# A nanobody against a YlbF family regulator

The nanobody covered a largely helical surface of its target, a YlbF family regulator, where exposed hydrophobic side chains lay among charged ones, many of them acidic. The structures and binding effects described here, however plausible, were computed rather than measured.

Target sequence: MQDIMDKAKELGIMIAESEEFKAFKLAEANQLDDKEAVELMMEYHTTREDLTKKASNPDITKEEFEVIQNDAKAAFEKIMANRSIAAYVDAQQNFSNLMSKINGILGYYVSGKDNEEGCTGSCSSCGGCHH

Starting nanobody: QVQLVESGGGLVQAGGSLRLSCTASGRTSSIILMAWFRQAPGKEREFLATVVLEYDRTYYMDSVKGRFTISRDKGKNTVYLQMDSLKPEDTAVYYCTALVQFPPDTLYWGQGTQVTVSS

Computed backbone of the complex, before any changes:
Amino acid sequence: MQDIMDKAKELGIMIAESEEFKAFKLAEANQLDDKEAVELMMEYHTTREDLTKKASNPDITKEEFEVIQNDAKAAFEKIMANRSIAAYVDAQQNFSNLMSKINGILGYYVSGKDNEEGCTGSCSSCGGCHH
Amino acid sequence: QVQLVESGGGLVQAGGSLRLSCTASGRTSSIILMAWFRQAPGKEREFLATVVLEYDRTYYMDSVKGRFTISRDKGKNTVYLQMDSLKPEDTAVYYCTALVQFPPDTLYWGQGTQVTVSS
């Protein structure tokens, strides 16, 4: 049976068995087993939320914005010093790269596979060509 | 997106106990941990305790270890904070949080519940 849903299941299984996904899930578990990493991540997310709120002020000055950028960089550098967090970020990026490649392949065939081009001449309105 | 609703706050005398609860709703399948923070007047938000949902692993900050206990209902997205031997210094707004796994990882916050410990 050649069902599009059967192929989607096969792809999902292959992704779940990939070295990238396994490494990502292992790094996640290792990070969550590291008390220091958990505490640093909780602090980091709180700091990022506060900085985002400050940066959304429509009256922000250039000086204030530069301070916010420097504080964001410092907060990230602090958590990256933890080996479990650094490994998690790296594994997450590797898995994200795999998914980006897969999405690129799918996008190529869905948007660029039409013999003429998806939106005929007009790059038509819907959706692409929504008028 | 995840919504969090806290309850159980109130006024209690020093030495007393309170039990806070927090229920998560919405897209809860990507929550990897739930946690409690507090913020006393004029102070920064303080992380207190967390439970990692997949493993039921708990972590406590030293300031509350031995007095506070985080727990949850298995199979539900509800966590509790049992607070014993309360001190006036524990007076704060207590927040439930949920860390959602998806790049970028996102921390969701409840509205908070006031806990006041009178001497």

Numbering is sequential along each chain and follows no antibody scheme. Target residues are labelled as such, and all others belong to the nanobody. Each mutant was made from the running best, initially the starting design, and its swaps were discarded unless stated otherwise.

1. With Y to Q at position 55 and D to I at position 105, one would expect weaker binding than at the start. Y55 had rested against target L32, and D105 had hydrogen-bonded to target Y88. Isoleucine cannot make that bond, but the mutant could not be placed reliably, leaving the cause uncertain.

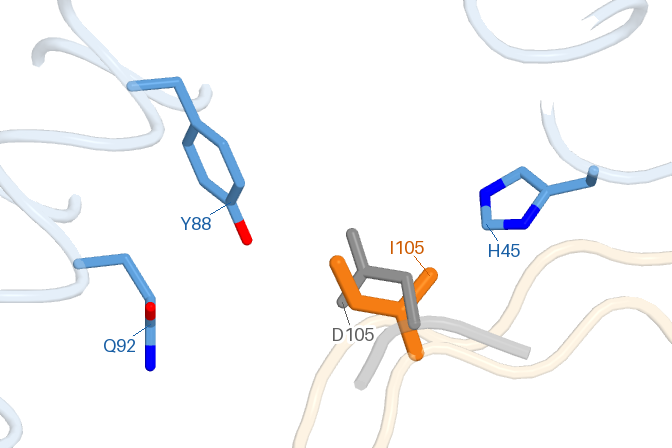
D to I at position 105 near target H45, Y88 and Q92, with the old side chain gray, the new one orange and target residues blue. These views use one predicted model apiece and draw its polar contacts as dashes; the discussion ignores those that don't recur across predictions.

2. The model suggested that L to S at position 33, Y to I at position 55 and P to A at position 103 left affinity far lower. The original residues had touched target M42, L32 and Q92, respectively. Smaller side chains may have weakened that packing, although no dependable pose emerged.

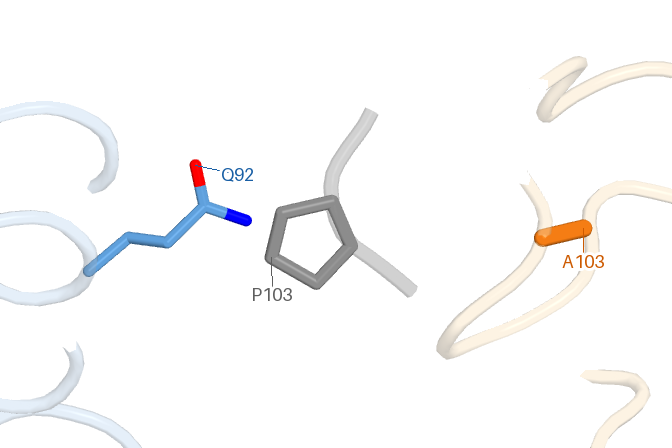
P to A at position 103 near target Q92, with the mutant laid onto the earlier pose.

3. Carrying I to L at position 32 and E to R at position 54, the modelled complex appeared far more stable, and this mutant became the running best. The leucine kept the contact with target L32 and also reached target E28. E54 had sat close to that same glutamate, whereas R54 formed a salt bridge with it. Turning repulsion into attraction plausibly outweighed the nearness of target K25 and P103's lost contact with target Q92, though neither swap was tested alone.

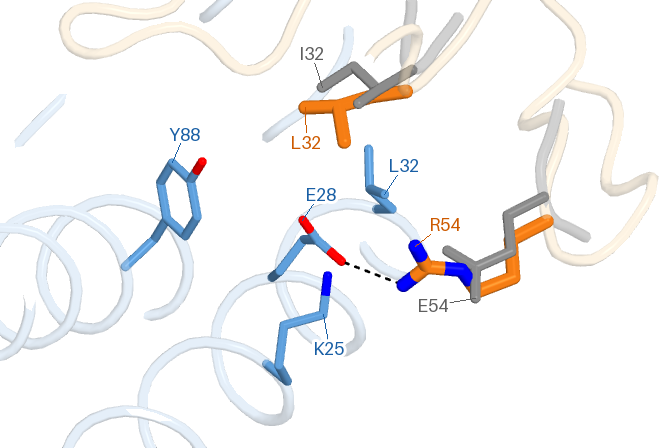
I to L at position 32 and E to R at position 54, with target K25, E28 and L32.

4. One would expect Y to S at position 55 and Y to V at position 59 to weaken binding greatly. Position 55 only grazed the target before and after. Y59, however, had hydrogen-bonded to the backbone of target L32 and D33 and lain against target K35 and V38. Valine touched target K35 and E39 but made neither bond, and Y60's backbone bond to target K35 also vanished. These losses probably mattered most.

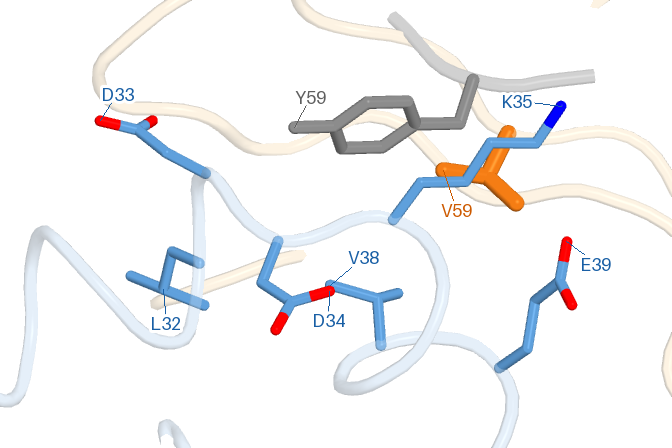
Y to V at position 59, with target L32, D33, K35, V38 and E39.

5. The model suggested that V to I at position 52 and P to L at position 103 left affinity about where it was. Position 52 still touched target L32. Unlike the proline, L103 engaged target M41, Y88 and Q92, and F102 gained contacts too, while L107 lost target M42. The extra contacts brought no evident benefit, and the running best stood.

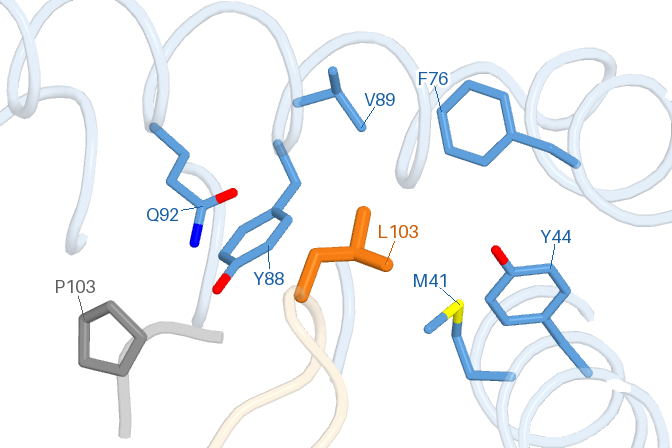
P to L at position 103 near target M41, Y88 and Q92, with the old binder laid onto the new pose.

6. Carrying L to T at position 53, Y to N at position 55 and Q to R at position 101, the predicted complex appeared more stable and became the running best. Position 53 made no lasting contact. R101 replaced glutamine's hydrogen bonds to target E28 and Y88 with a salt bridge to that glutamate. Meanwhile, target D33 gained a hydrogen bond from N55, a salt bridge from R54 and a bond to its backbone from R57. Together, the swaps seemed to give each acidic residue its own partners.

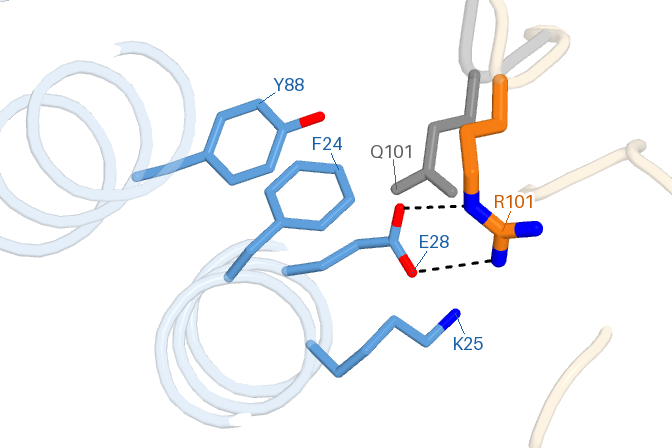
Q to R at position 101, with target F24, K25, E28 and Y88.

7. With R to K at position 101, D to I at position 105 and L to I at position 107, one would expect much weaker binding. K101 lost the salt bridge to target E28 yet stayed near the like charge of target K25, suggesting that positive charge alone was insufficient. I105 traded the hydrogen bond to target Y88 for packing, and I107 kept target H45 but lost target M42.

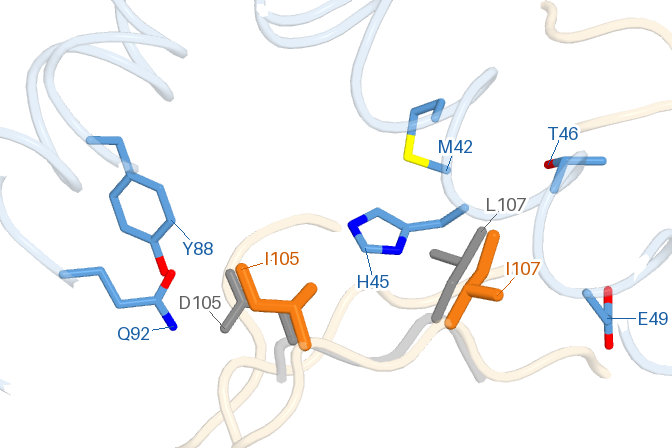
L to I at position 107 and D to I at position 105, with target M42, H45 and Y88.

8. The model suggested that F to P at position 102, P to L at position 103 and D to P at position 105 lowered affinity. Position 102 remained unengaged, and L103 gained target F24, Q92 and F95. P105 touched target Y88 without aspartate's hydrogen bond. That loss, or altered backbone constraints in CDR3, may have outweighed the new packing.

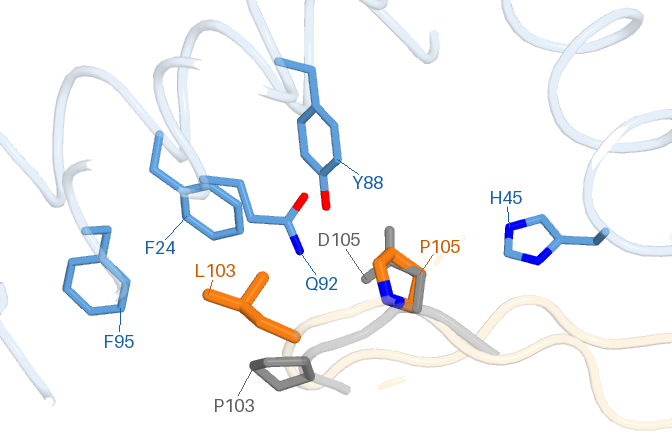
D to P at position 105 and P to L at position 103, with target F24, Y88, Q92 and F95.

9. Carrying R to K at positions 54 and 101 and L to F at position 107, the computed complex appeared far less stable. F107 retained target M42 and H45, although L99 lost the latter. Neither lysine kept its predecessor's salt bridge, to target D33 or E28 respectively. Arginine's longer reach and forked hydrogen-bonding group probably suited these carboxylates better.

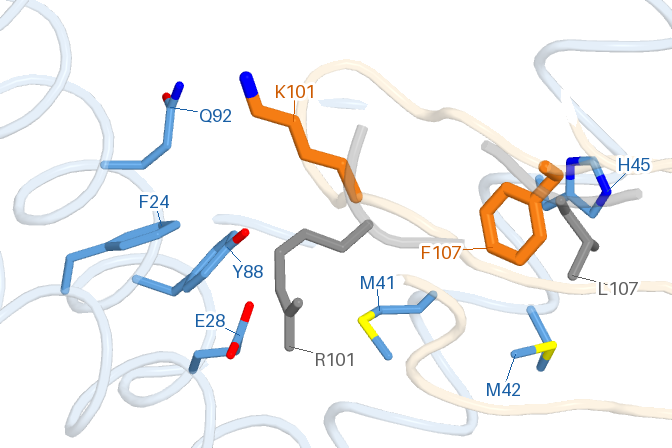
L to F at position 107 and R to K at position 101, with target E28, M42, H45 and Q92.

10. One would expect L to I at position 33, V to W at position 52 and R to F at position 54 to weaken binding sharply. No trustworthy pose was obtained. Tryptophan may have been too bulky where valine met target L32, and phenylalanine could not replace the salt bridge to target D33. The fate of position 33's contact with target M42 was unknown.

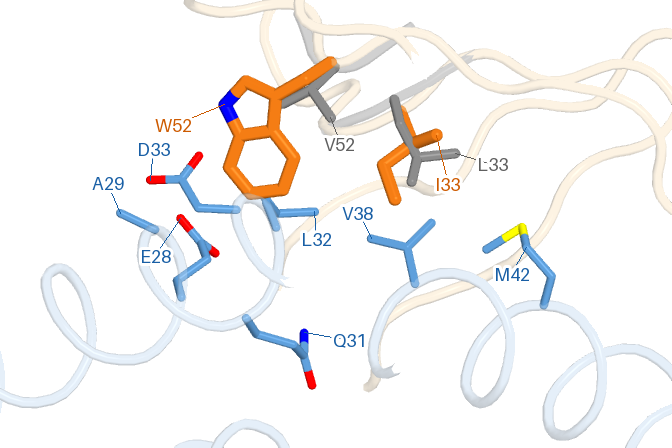
V to W at position 52 and L to I at position 33 near target L32, V38 and M42, with the mutant laid onto the earlier pose.

11. The model suggested that R to D at position 57 and Y to S at position 59 left affinity far lower. D57 paired with target K35 but placed a negative charge beside target D33, formerly arginine's partner. S59 kept target K35 while losing target V38 and tyrosine's bonds to the target backbone. Either swap could have been costly.

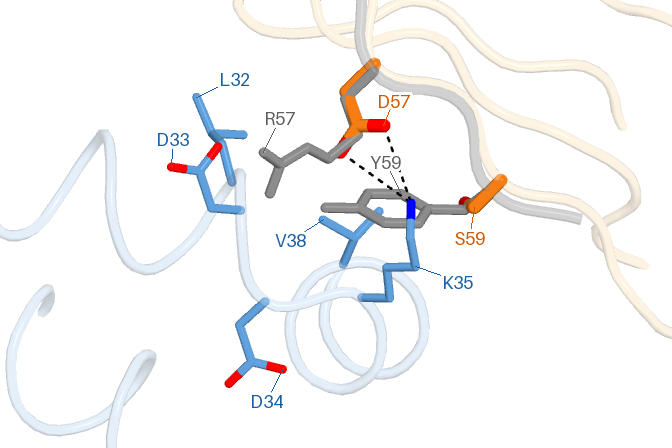
Y to S at position 59 and R to D at position 57, with target L32, D33, K35 and V38.

12. Carrying L to V at position 32, R to Y at position 54 and Y to R at position 59, the modelled complex appeared much less stable. V32 no longer reached target E28, and Y54 offered target D33 a hydrogen bond in place of a salt bridge. R59 lost target V38 and the bond to the backbone of target L32. New bonds from R101 to target Q31 and Y88 apparently did not compensate.

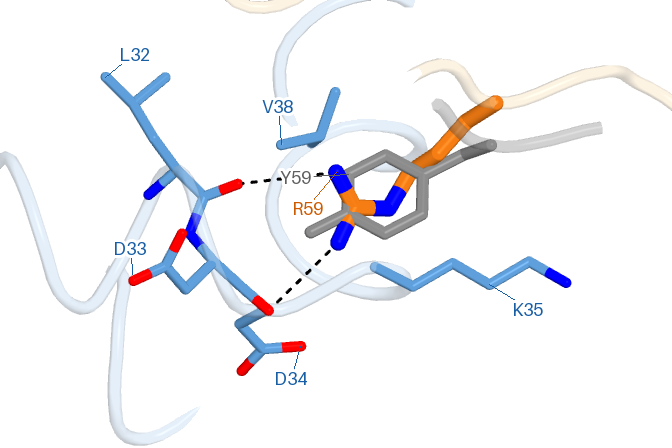
Y to R at position 59, with target L32, D33, K35 and V38.

13. With R to M at position 54 and L to P at position 107, one would expect far weaker binding. Methionine preserved the packing against target A29 but not the salt bridge to target D33, and proline lost target M42. Framework contacts from F37 to target T46 and from R45 to target D50 also disappeared, suggesting a wider disturbance.

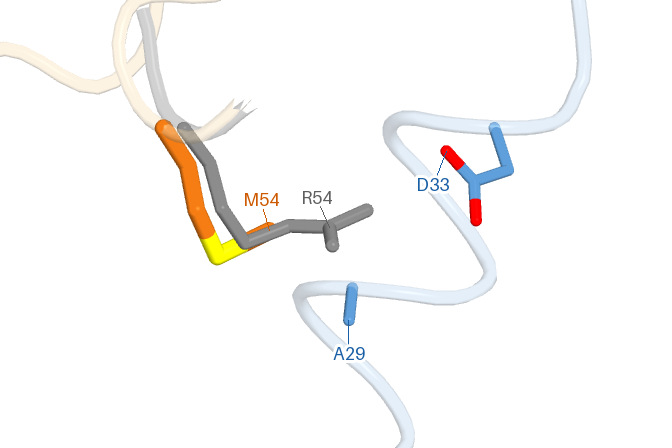
R to M at position 54, with target A29 and D33.

14. The model suggested that R to Y at position 101 and L to F at position 107 reduced affinity greatly. Y101 gave up the salt bridge to target E28 and only brushed target Y88, which lost its bond to D105. F107 kept leucine's partners, but L99 again lost target H45, perhaps crowded by the ring.

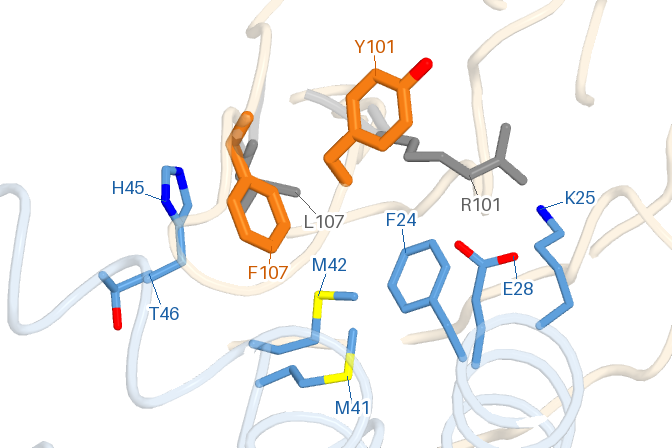
L to F at position 107 and R to Y at position 101, with target E28, M42 and H45.

15. Carrying V to I at position 52 and F to G at position 102, the predicted complex appeared more stable and became the running best. I52 met target L32 as valine had, and G102 just skimmed target Q92, whereas phenylalanine had held no steady contact. These contacts did not explain the gain, though a snugger fit or a freer loop was conceivable.

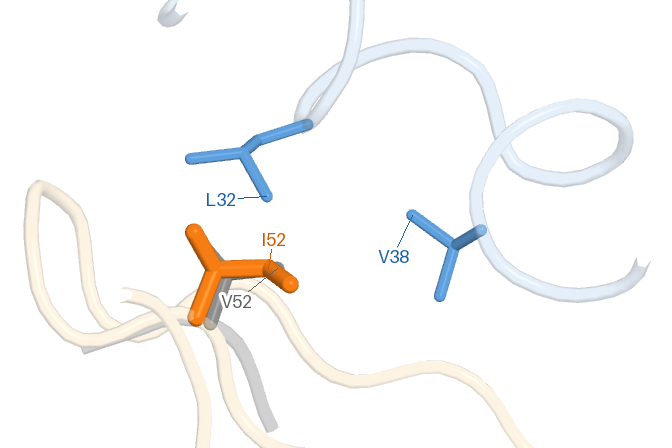
V to I at position 52, with target L32 and V38.

16. One would expect T to L at position 53, G to P at position 102 and L to M at position 107 to weaken binding. Contacts at these positions were unchanged. Elsewhere P103 gained packing, but F37 lost target T46, R101 lost target F24, and R45 lost its salt bridge to target E49. A stiffer loop may have shifted the nanobody's seating.

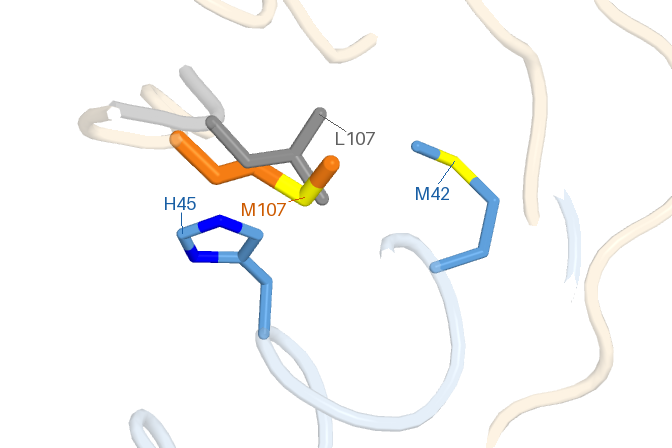
L to M at position 107, with target M42 and H45.

17. The model suggested that A to Y at position 35 and T to P at position 106 left affinity far lower. The original residues had lightly touched target M42 and H45, respectively. Crowding by tyrosine or loop distortion by proline was possible, but there was no reliable pose to judge from.

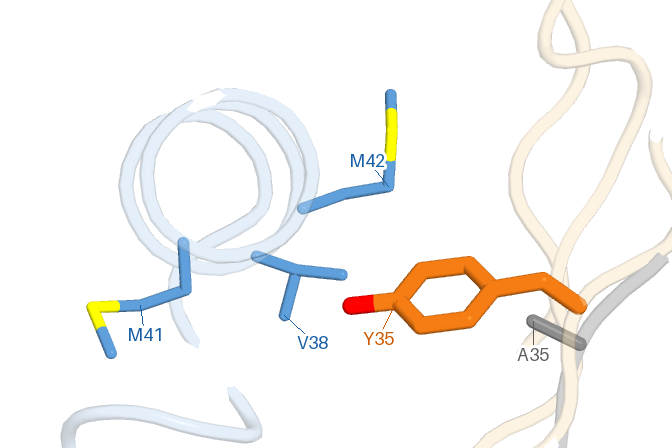
A to Y at position 35, with target V38, M41 and M42.

The best design overall was mutant 15, which also carried the swaps of mutants 3 and 6. Its interface was modelled with confidence, and its predicted binding was far stronger than at the start.

Final nanobody: QVQLVESGGGLVQAGGSLRLSCTASGRTSSILLMAWFRQAPGKEREFLATVITRNDRTYYMDSVKGRFTISRDKGKNTVYLQMDSLKPEDTAVYYCTALVRGPPDTLYWGQGTQVTVSS

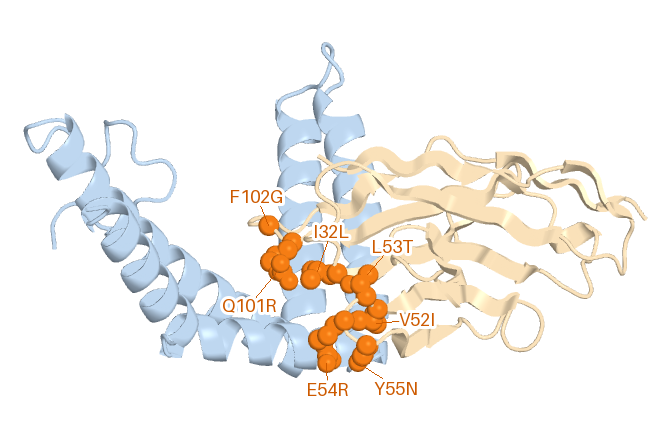
The whole final complex, with the target pale blue, the nanobody pale orange and side chains that differ from the start as orange spheres.

For this target, the predictions favored arginines facing acidic residues: R54 and R57 at target D33, supported by N55, and R101 at target E28. They also favored aliphatic side chains at positions 32 and 52 around target L32, tyrosine at 59 to bond to the target backbone, aspartate at 105 for target Y88, and leucine at 107 against target M42 and H45. L33, F37 and F47 completed the packing around target M42, while R45 and W109 engaged target E49, though the framework residues were never varied. Because swaps always came in groups, these individual preferences remained inferences. The predictions disfavored mutants that replaced the loop arginines (even with lysine), removed Y59 or D105, put large rings at positions 35 or 52, or introduced prolines into CDR3.